Student: What is the target, and where does the binder sit on it?

Tutor: The target is a putative gamma-glutamylcyclotransferase from the leotiomyceta fungi. The site is mostly beta strands, with some adjoining loop, and mixes hydrophobic and acidic side chains. The binder is a nanobody. Every structure and binding outcome here comes from computational prediction, not from measurement.

Student: The target sequence is: MSVSSSSLSPPPPPPPPPPEDLQSKISPFVLKMRSAPPQTGLYFFYGTLMDPKILADILDLDHEPKLRPAKVVGYACKLWGQYPAMVDGPQDATVEGAVYNVQTVKDGEKLAAYETNHYQTKACLIEYMDSQEPVDDLGHTFMFVGDSRDLTEGTFNLQTWLERMGRQKNTKH

The starting nanobody is: QLQLVESGGGLVQAGGSMRLSCAASRNDDIVYVGWHRQAPGKQRELVAKINGGLIKYADSVKGRFTISRDNTKNTVYLQMNSLKVEDTAVYYCAAIVLAEFRYYWGQGTQVTVSS

Predicted starting complex, target first:
Amino acid sequence: MSVSSSSLSPPPPPPPPPPEDLQSKISPFVLKMRSAPPQTGLYFFYGTLMDPKILADILDLDHEPKLRPAKVVGYACKLWGQYPAMVDGPQDATVEGAVYNVQTVKDGEKLAAYETNHYQTKACLIEYMDSQEPVDDLGHTFMFVGDSRDLTEGTFNLQTWLERMGRQKNTKH
Amino acid sequence: QLQLVESGGGLVQAGGSMRLSCAASRNDDIVYVGWHRQAPGKQRELVAKINGGLIKYADSVKGRFTISRDNTKNTVYLQMNSLKVEDTAVYYCAAIVLAEFRYYWGQGTQVTVSS
């Protein structure tokens, strides 16, 4: 489980990840119905999951995963508190991020649980930025589906977010 | 199911021009169209693409090739000018229908540039 810290300026913070063993309090059937469907394959991250240490902790990996730099076209990124919120955008708008290949359904479930009800898994077209083949591929991303009135304009920066969270630069394994 | 049919290939002298066409069997929900090529013994490579509202070219063809799309004819074009022997390849049209989570490819058309 990750730990989050609030900044001084309070737009409503996104909800934290489930605080403890949520499965023990909610039946597996209810959790499955409340989560986005888990999928394997390529996932485009544009927020905190771009950090290999956070991703490793969420997926229970014993090593830092490698991600490929990428972008998606036709989307815009706004802010939900201190977190990025990707929504549909103009046809020539882009959002930069990184891609990881999710190997198992169980790992897809871990990602969906981390992202909560305010984000939903959607298909997307990935364009890689590292000059390696394939240059384009189909994948998935987490689109914001929460209350659009909570969104503000602004830019998410992962390094700034990591510093603001006051992390001991421990890895949240 | 979407079908893509390339045409317009053939033999052309170096320095010449040629236009390839890719006819799509329908026009709904295509988010991406592109041209790729594969020379003998080489990996297939992107030549030009339209992704949403953005066009991108491979460096080797930039300034010589132009991709365009005519939605009224369900057709994607590749105008190739100042052709070089190195442009010899089978050219493939590709399209992506995001709602189907699927890539579609044509069967290819040969372009041969003679010196």
């Amino acid at each position: 489980m990750s730990v989050s810290s609030s900044s001084l300026s309070p737009p409503p913070p996104p909800p934290p990840p489930p605080p403890e063993d949520l499965q023990s309090k909610i039946s597996p059937f209810v959790l499955k119905m409340r989560s986005a469907p888990p999928q394997t394959g390529l996932y485009f991250f544009y927020g905190t999951l771009m950090d290999p240490k956070i991703l490793a902790d969420i997926l229970d990996l014993d090593h830092e995963p490698k991600l490929r730099p990428a972008k998606v076209v036709g989307y815009a990124c706004k802010l939900w508190g201190q977190y990025p919120a990707m929504v549909d955008g103009p046809q020539d708008a882009t959002v930069e991020g990184a891609v990881y290949n999710v190997q198992t359904v169980k790992d897809g479930e871990k990602l969906a649980a981390y992202e909560t009800n305010h984000y939903q898994t959607k298909a997307c077209l990935i364009e890689y930025m590292d000059s390696q083949e394939p240059v384009d591929d189909l994948g998935h991303t987490f689109m914001f589906v929460g209350d659009s009135r909570d969104l503000t304009e602004g830019t998410f920066n992962l390094q700034t977010w990591l510093e603001r969270m006051g992390r001991q630069k421990n890895t949240k394994h | 199911q979407l079908q893509l049919v390339e045409s317009g290939g053939g033999l052309v002298q170096a320095g010449g021009s040629m236009r390839l066409s890719c006819a799509a069997s329908r026009n709904d929900d295509i988010v991406y169209v592109g041209w790729h090529r594969q020379a003998p013994g080489k990996q297939r490579e992107l030549v030009a693409k339209i992704n949403g509202g953005l066009i991108k070219y491979a460096d080797s063809v930039k300034g010589r090739f132009t991709i365009s799309r005519d939605n009224t004819k369900n057709t994607v074009y590749l105008q190739m000018n100042s052709l070089k022997v190195e442009d010899t390849a089978v050219y493939y049209c590709a399209a992506i229908v995001l709602a189907e989570f699927r890539y579609y490819w044509g069967q290819g058309t040969q372009v041969t540039v003679s010196s």

Numbering runs sequentially along each chain, with no antibody scheme. What happens with the substitution Ile96 to Tyr, in the binder's CDR3?

Tutor: That mutant comes out far behind the start in the prediction. Ile96 rests against the target's Leu125 and Leu138, whereas with Tyr the nanobody has no reliable placement. A long aromatic side chain with a hydroxyl probably fits poorly against those leucines.

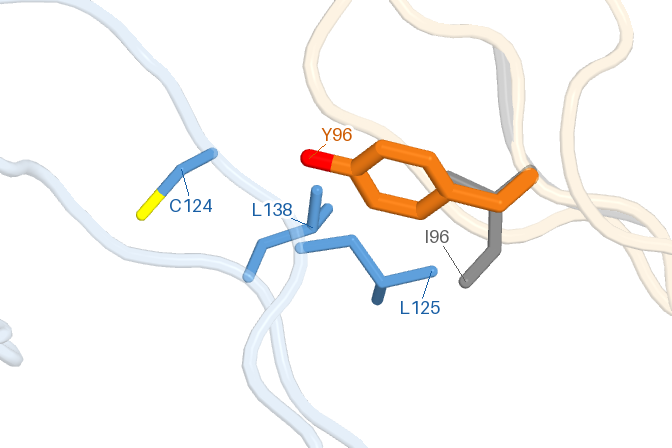
Ile96 to Tyr, with the old side chain gray, the new one orange, and target residues Cys124, Leu125 and Leu138 blue. In every panel, a dashed line is a polar contact in that particular model; some don't hold up in repeat predictions, and the text doesn't count them.

Student: And Tyr103 to Asn, further along CDR3?

Tutor: It also falls far behind the start. Tyr103 only grazes the target's Asp136 and Leu138, yet with Asn the modelled complex becomes uncertain. Such light contacts don't explain so large a loss, though a small polar residue may support the loop less well.

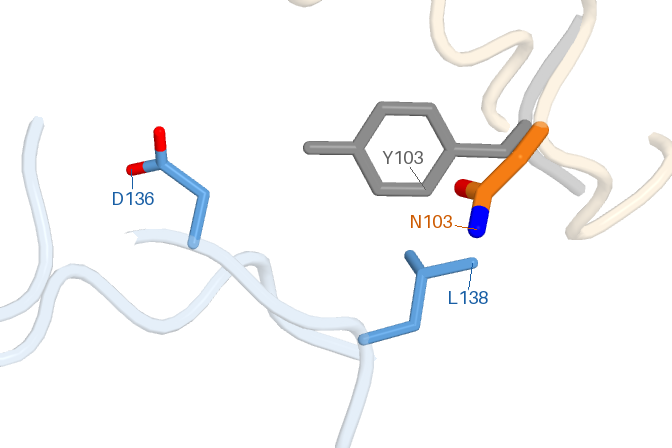
Tyr103 to Asn, beside the target's Asp136 and Leu138.

Student: What about Leu54 to Trp, in CDR2?

Tutor: The prediction puts it level with the start, so Leu stays. Leu54 touches the target's Val73 and Asp92, and Trp keeps only Val73. Elsewhere, hydrogen bonds appear from binder Asn51 to target Glu127 and from binder Tyr103 to target Asp136, with no net benefit.

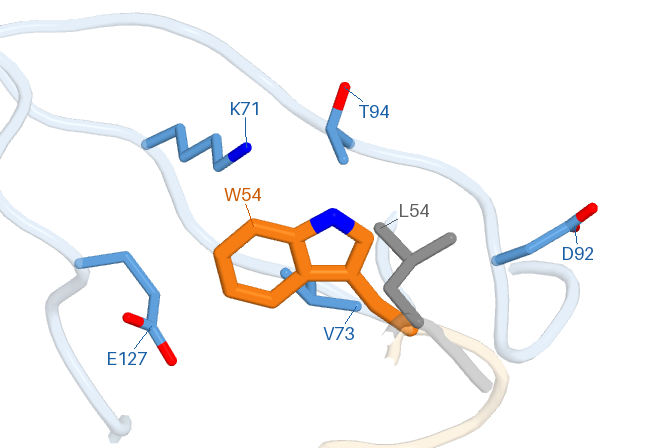
Leu54 to Trp, with target residues Lys71, Val73, Asp92, Thr94 and Glu127.

Student: How does Phe101 to Leu, in CDR3, fare?

Tutor: It lands far behind the start. The Phe ring lies across the target's Ala123, Leu138, Gly139 and His140, and with Leu no dependable arrangement emerges. Leu is hydrophobic too, which suggests that this patch needs the breadth and flatness of a ring.

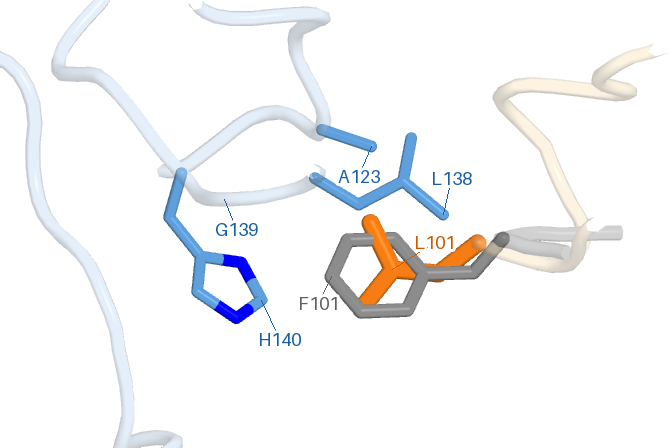
Phe101 to Leu, with the target's Ala123, Leu138, Gly139 and His140.

Student: What does Ile96 to Gln do in the binder?

Tutor: This mutant trails the start by a wide margin. Ile's contact with the target's Leu125 and Leu138 gives way to an uncertain docking. An amide needs hydrogen-bond partners, which leucine side chains cannot offer, so burying it here is probably costly.

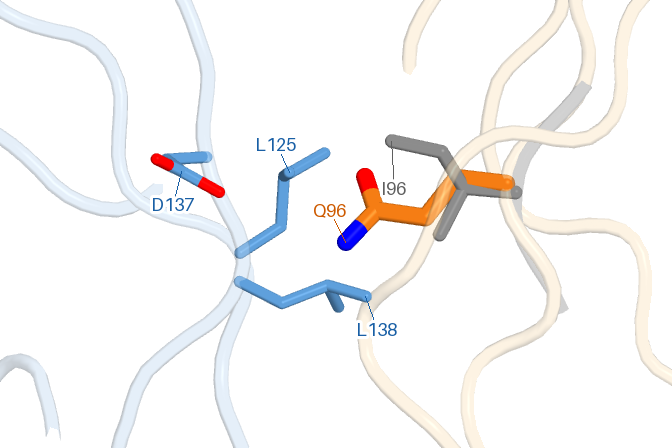
Ile96 to Gln, near target residues Leu125, Asp137 and Leu138.

Student: And Asn51 to Tyr, in CDR2?

Tutor: It comes out behind the start in the prediction. Tyr keeps Asn's contact with target Val73, and also reaches target Leu125 and hydrogen-bonds to its backbone. However, binder Gly53 loses its backbone hydrogen bond with target Gln91, and binder Leu54 leaves Val73. The larger residue seems to make its own contacts at the expense of the rest of CDR2.

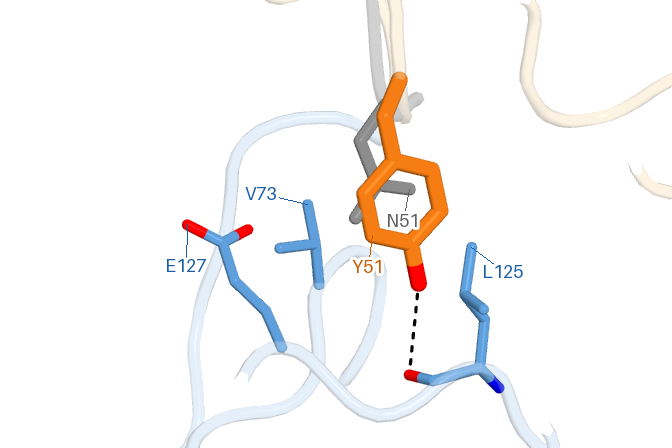
Asn51 to Tyr, with the target's Val73, Leu125 and Glu127.

Student: What happens with Tyr32 to Arg, in CDR1?

Tutor: It comes out ahead in the prediction and becomes the best design so far, so Arg32 is carried forward. Like Tyr, Arg leans on the target's Leu125, and it adds a salt bridge to Asp136. Its long stem and positive tip plausibly suit a leucine with an acid nearby. Binder Asn51 and Tyr103 also gain hydrogen bonds to target Glu127 and Asp136, respectively, although the same bonds accompany Trp54 without any advantage.

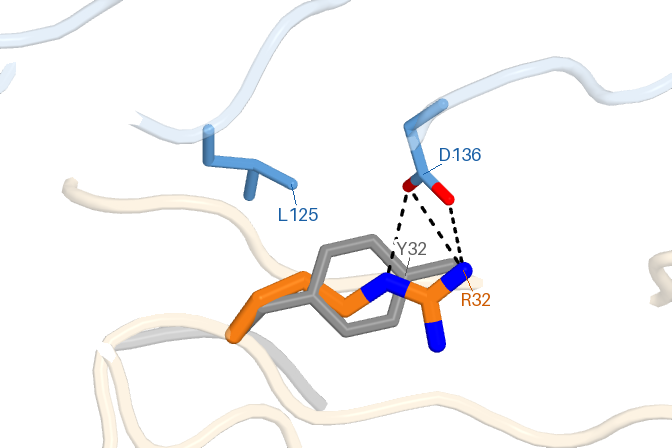
Tyr32 to Arg, beside target residues Leu125 and Asp136.

Student: On that design, what about Ala99 to Ser, in CDR3?

Tutor: The result is essentially a tie, and Ala stays. Neither side chain makes lasting contact with the target, so the added hydroxyl presumably has little to act on.

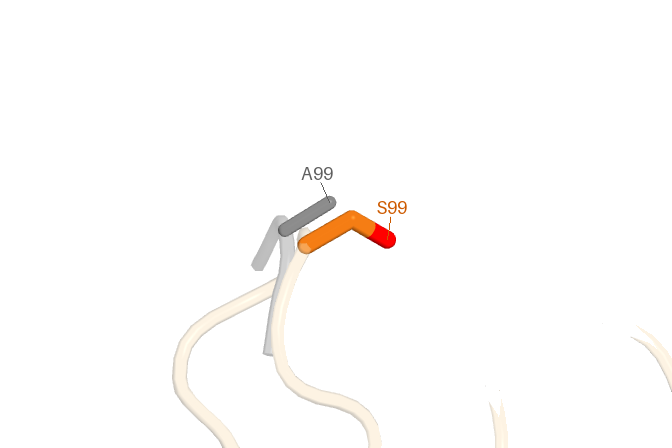
Ala99 to Ser, with no target residue close enough to draw.

Student: How about the binder's Arg32 to Asn?

Tutor: It runs even with the best design so far, which keeps Arg. Asn still touches the target's Leu125 but has no salt bridge to Asp136. Meanwhile binder Leu54 trades target Asp92 for Glu127. The salt bridge therefore looks dispensable, and we should be wary of crediting it alone for Arg's advantage over Tyr.

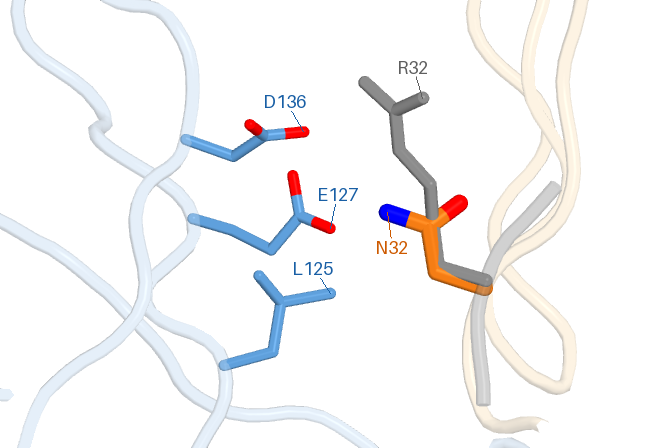
Arg32 to Asn, with the target's Leu125, Glu127 and Asp136.

Student: And Leu98 to Phe, in CDR3?

Tutor: The prediction places it far behind the best design so far. Phe retains Leu's contacts with the target's Ala123 and Cys124 and adds Leu138, and binder Leu46 gains a backbone hydrogen bond to target Glu133. But in CDR2, Asn51 and Leu54 both come away from target Val73, and Gly53 loses its bond with target Gln91. The extra bulk may tilt the nanobody enough to lift that loop.

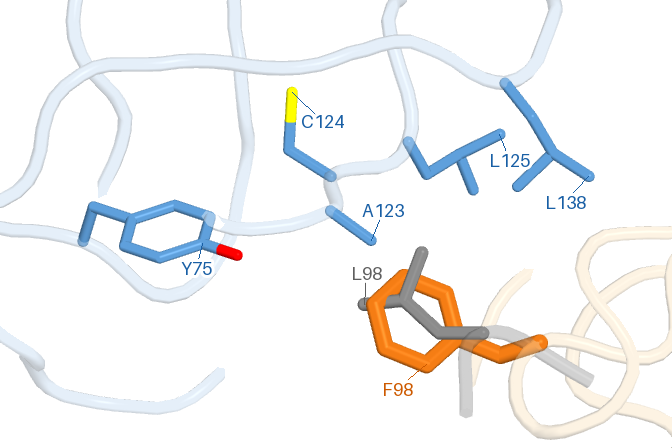
Leu98 to Phe, with target residues Tyr75, Ala123, Cys124, Leu125 and Leu138.

Student: What does Arg32 to His do in CDR1?

Tutor: It drops far behind. His stays against the target's Leu125 and loses the salt bridge to Asp136, but so does Asn, which holds level. The contacts don't explain the difference. Since both His and Tyr trail Arg, a rigid ring may be awkward here.

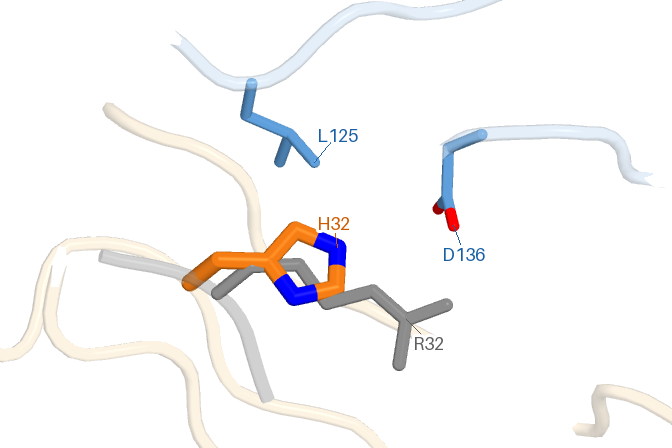
Arg32 to His, beside the target's Leu125 and Asp136.

Student: What about the binder substitution Tyr103 to Phe?

Tutor: There is little change in the prediction, and Tyr is retained. In the best design so far, Tyr103 hydrogen-bonds to both the backbone and side chain of target Asp136 and lies against Leu138. Phe gives up those bonds and touches the target's Asp137 and Leu138, so the hydroxyl appears to be optional.

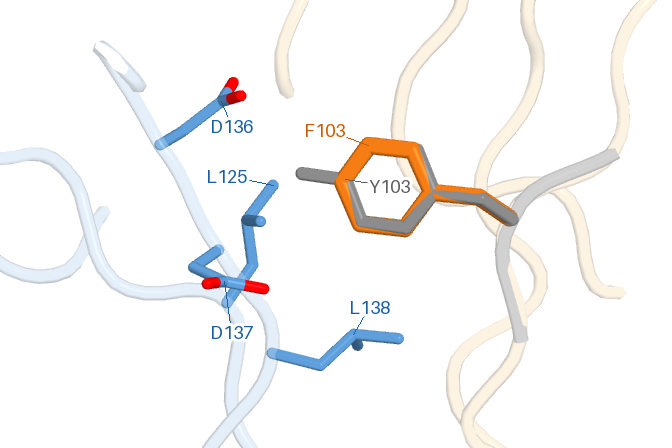
Tyr103 to Phe, with target residues Leu125, Asp136, Asp137 and Leu138.

Student: And Tyr103 to Met, at the same position?

Tutor: That mutant also comes out about level, so Tyr again stays. Met makes none of Tyr's hydrogen bonds to target Asp136 and only brushes Leu138. A sizeable, largely hydrophobic side chain may be enough, which would fit Asn's poor showing. The Asn mutant has Tyr32 in place of Arg32, though, so the comparison is imperfect.

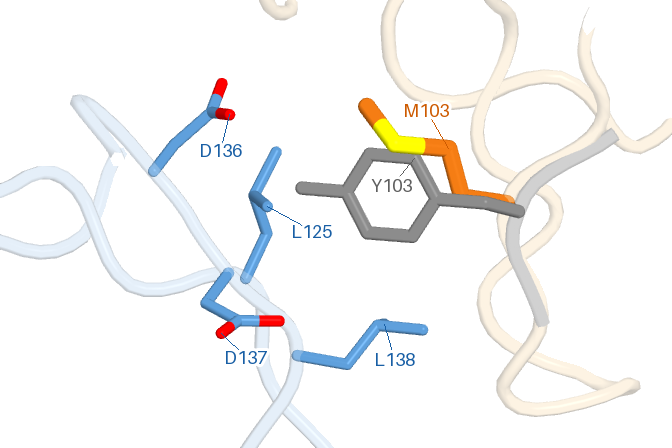
Tyr103 to Met, near the target's Leu125, Asp136, Asp137 and Leu138.

Student: How does Leu98 to Asp, in CDR3, turn out?

Tutor: It ends up far behind the best design so far. Leu nestles against the target's Ala123 and Cys124, while the Asp mutant cannot be placed with any confidence. Stripping water from a carboxylate to set it on a nonpolar patch is probably expensive, and the site's own acidic residues may repel it.

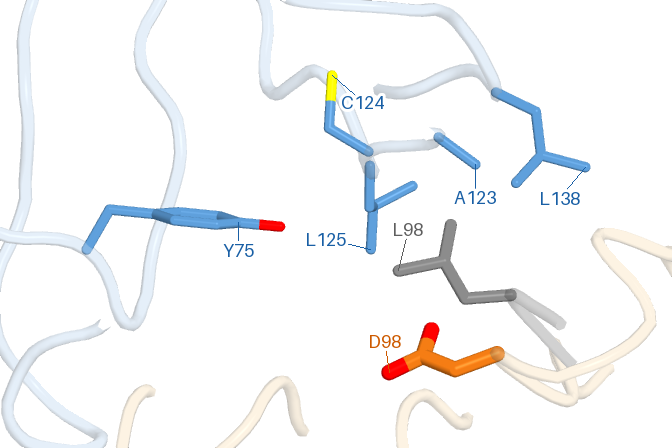
Leu98 to Asp, with the target's Tyr75, Ala123, Cys124, Leu125 and Leu138.

Student: What if the substitution there is Leu98 to Thr?

Tutor: It comes out behind in the prediction, though less severely than Phe or Asp. Thr keeps the target's Cys124, loses Ala123, and picks up Leu125 and Leu138. Being shorter and partly polar, it probably covers this patch less well than Leu, despite its new neighbours.

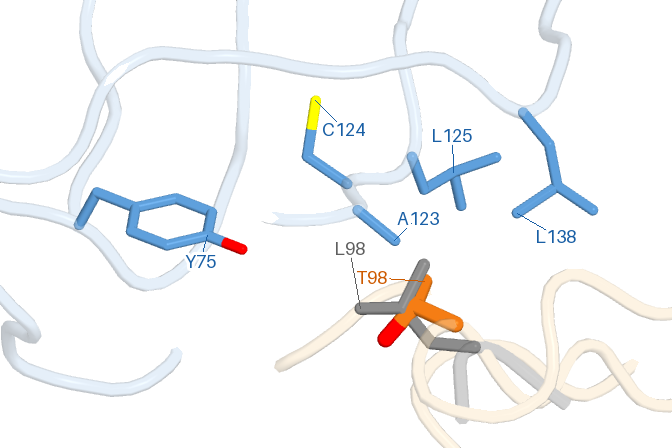
Leu98 to Thr, alongside target residues Tyr75, Ala123, Cys124, Leu125 and Leu138.

Student: And Leu54 to Ile, in CDR2?

Tutor: It neither gains nor loses appreciably, so Leu remains. Both isomers touch the target's Val73 and Asp92. Together with the Trp mutant, this suggests that the position accepts hydrophobic side chains of quite different shapes.

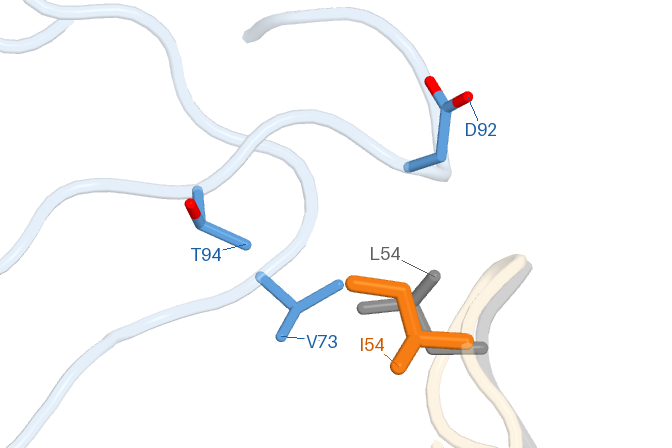
Leu54 to Ile, with the target's Val73, Asp92 and Thr94.

Student: What happens with Ile96 to Val, in CDR3?

Tutor: It comes out ahead of the best design so far in the prediction, and Val is kept. Val meets the same target residues as Ile, Leu125 and Leu138, so the contacts alone don't account for the gain. It is still branched and nonpolar but one carbon smaller, and may settle against the leucines with less crowding. A tight, hydrophobic spot would also fit the Tyr and Gln results.

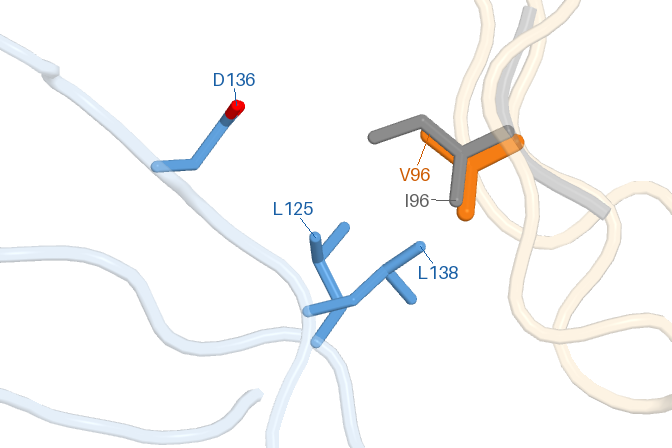
Ile96 to Val, with target residues Leu125, Asp136 and Leu138.

Student: Which design is best overall?

Tutor: The one combining Tyr32 to Arg with Ile96 to Val. It comes out far ahead of the start in the prediction, with a confidently modelled interface. Its sequence is: QLQLVESGGGLVQAGGSMRLSCAASRNDDIVRVGWHRQAPGKQRELVAKINGGLIKYADSVKGRFTISRDNTKNTVYLQMNSLKVEDTAVYYCAAVVLAEFRYYWGQGTQVTVSS

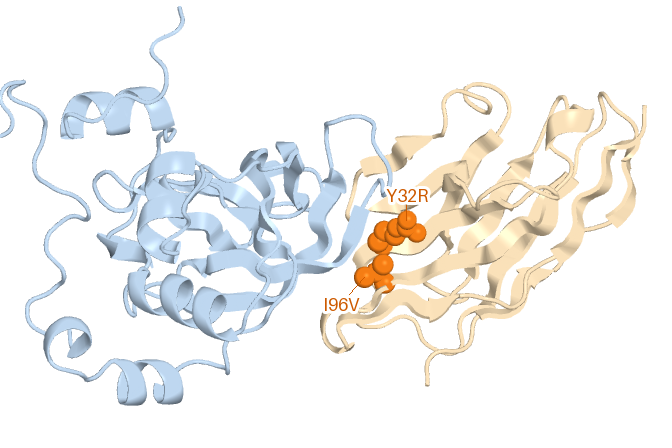
The whole final complex, with the target pale blue, the binder pale orange, and the substituted side chains Arg32 and Val96 as orange spheres.

Student: So what does this target want from a binder?

Tutor: The predictions favor closely fitted hydrophobic side chains in CDR3: a small, branched Val96 against the target's Leu125 and Leu138, Leu98 against its Ala123 and Cys124, and an aromatic Phe101 across its Ala123, Leu138, Gly139 and His140. Binder position 103 accepts Tyr, Phe or Met.

Around that core, they favor polar partners for the target's acids. Binder Lys49, which no mutant tests, forms salt bridges with target Glu127 and Asp136, and binder position 32 does best with Arg or Asn. In CDR2, a compact Asn51 hydrogen-bonds to target Glu127, Gly53 pairs with the backbone of target Gln91, and Leu, Ile or Trp at 54 covers target Val73.

In the binder, the predictions argue against bulky or polar residues at 96 and 98, Leu at 101, Asn at 103, Tyr at 51, and His or Tyr at 32. They also disfavor new contacts that come at the price of pulling CDR2 away from the target's Val73 and Gln91.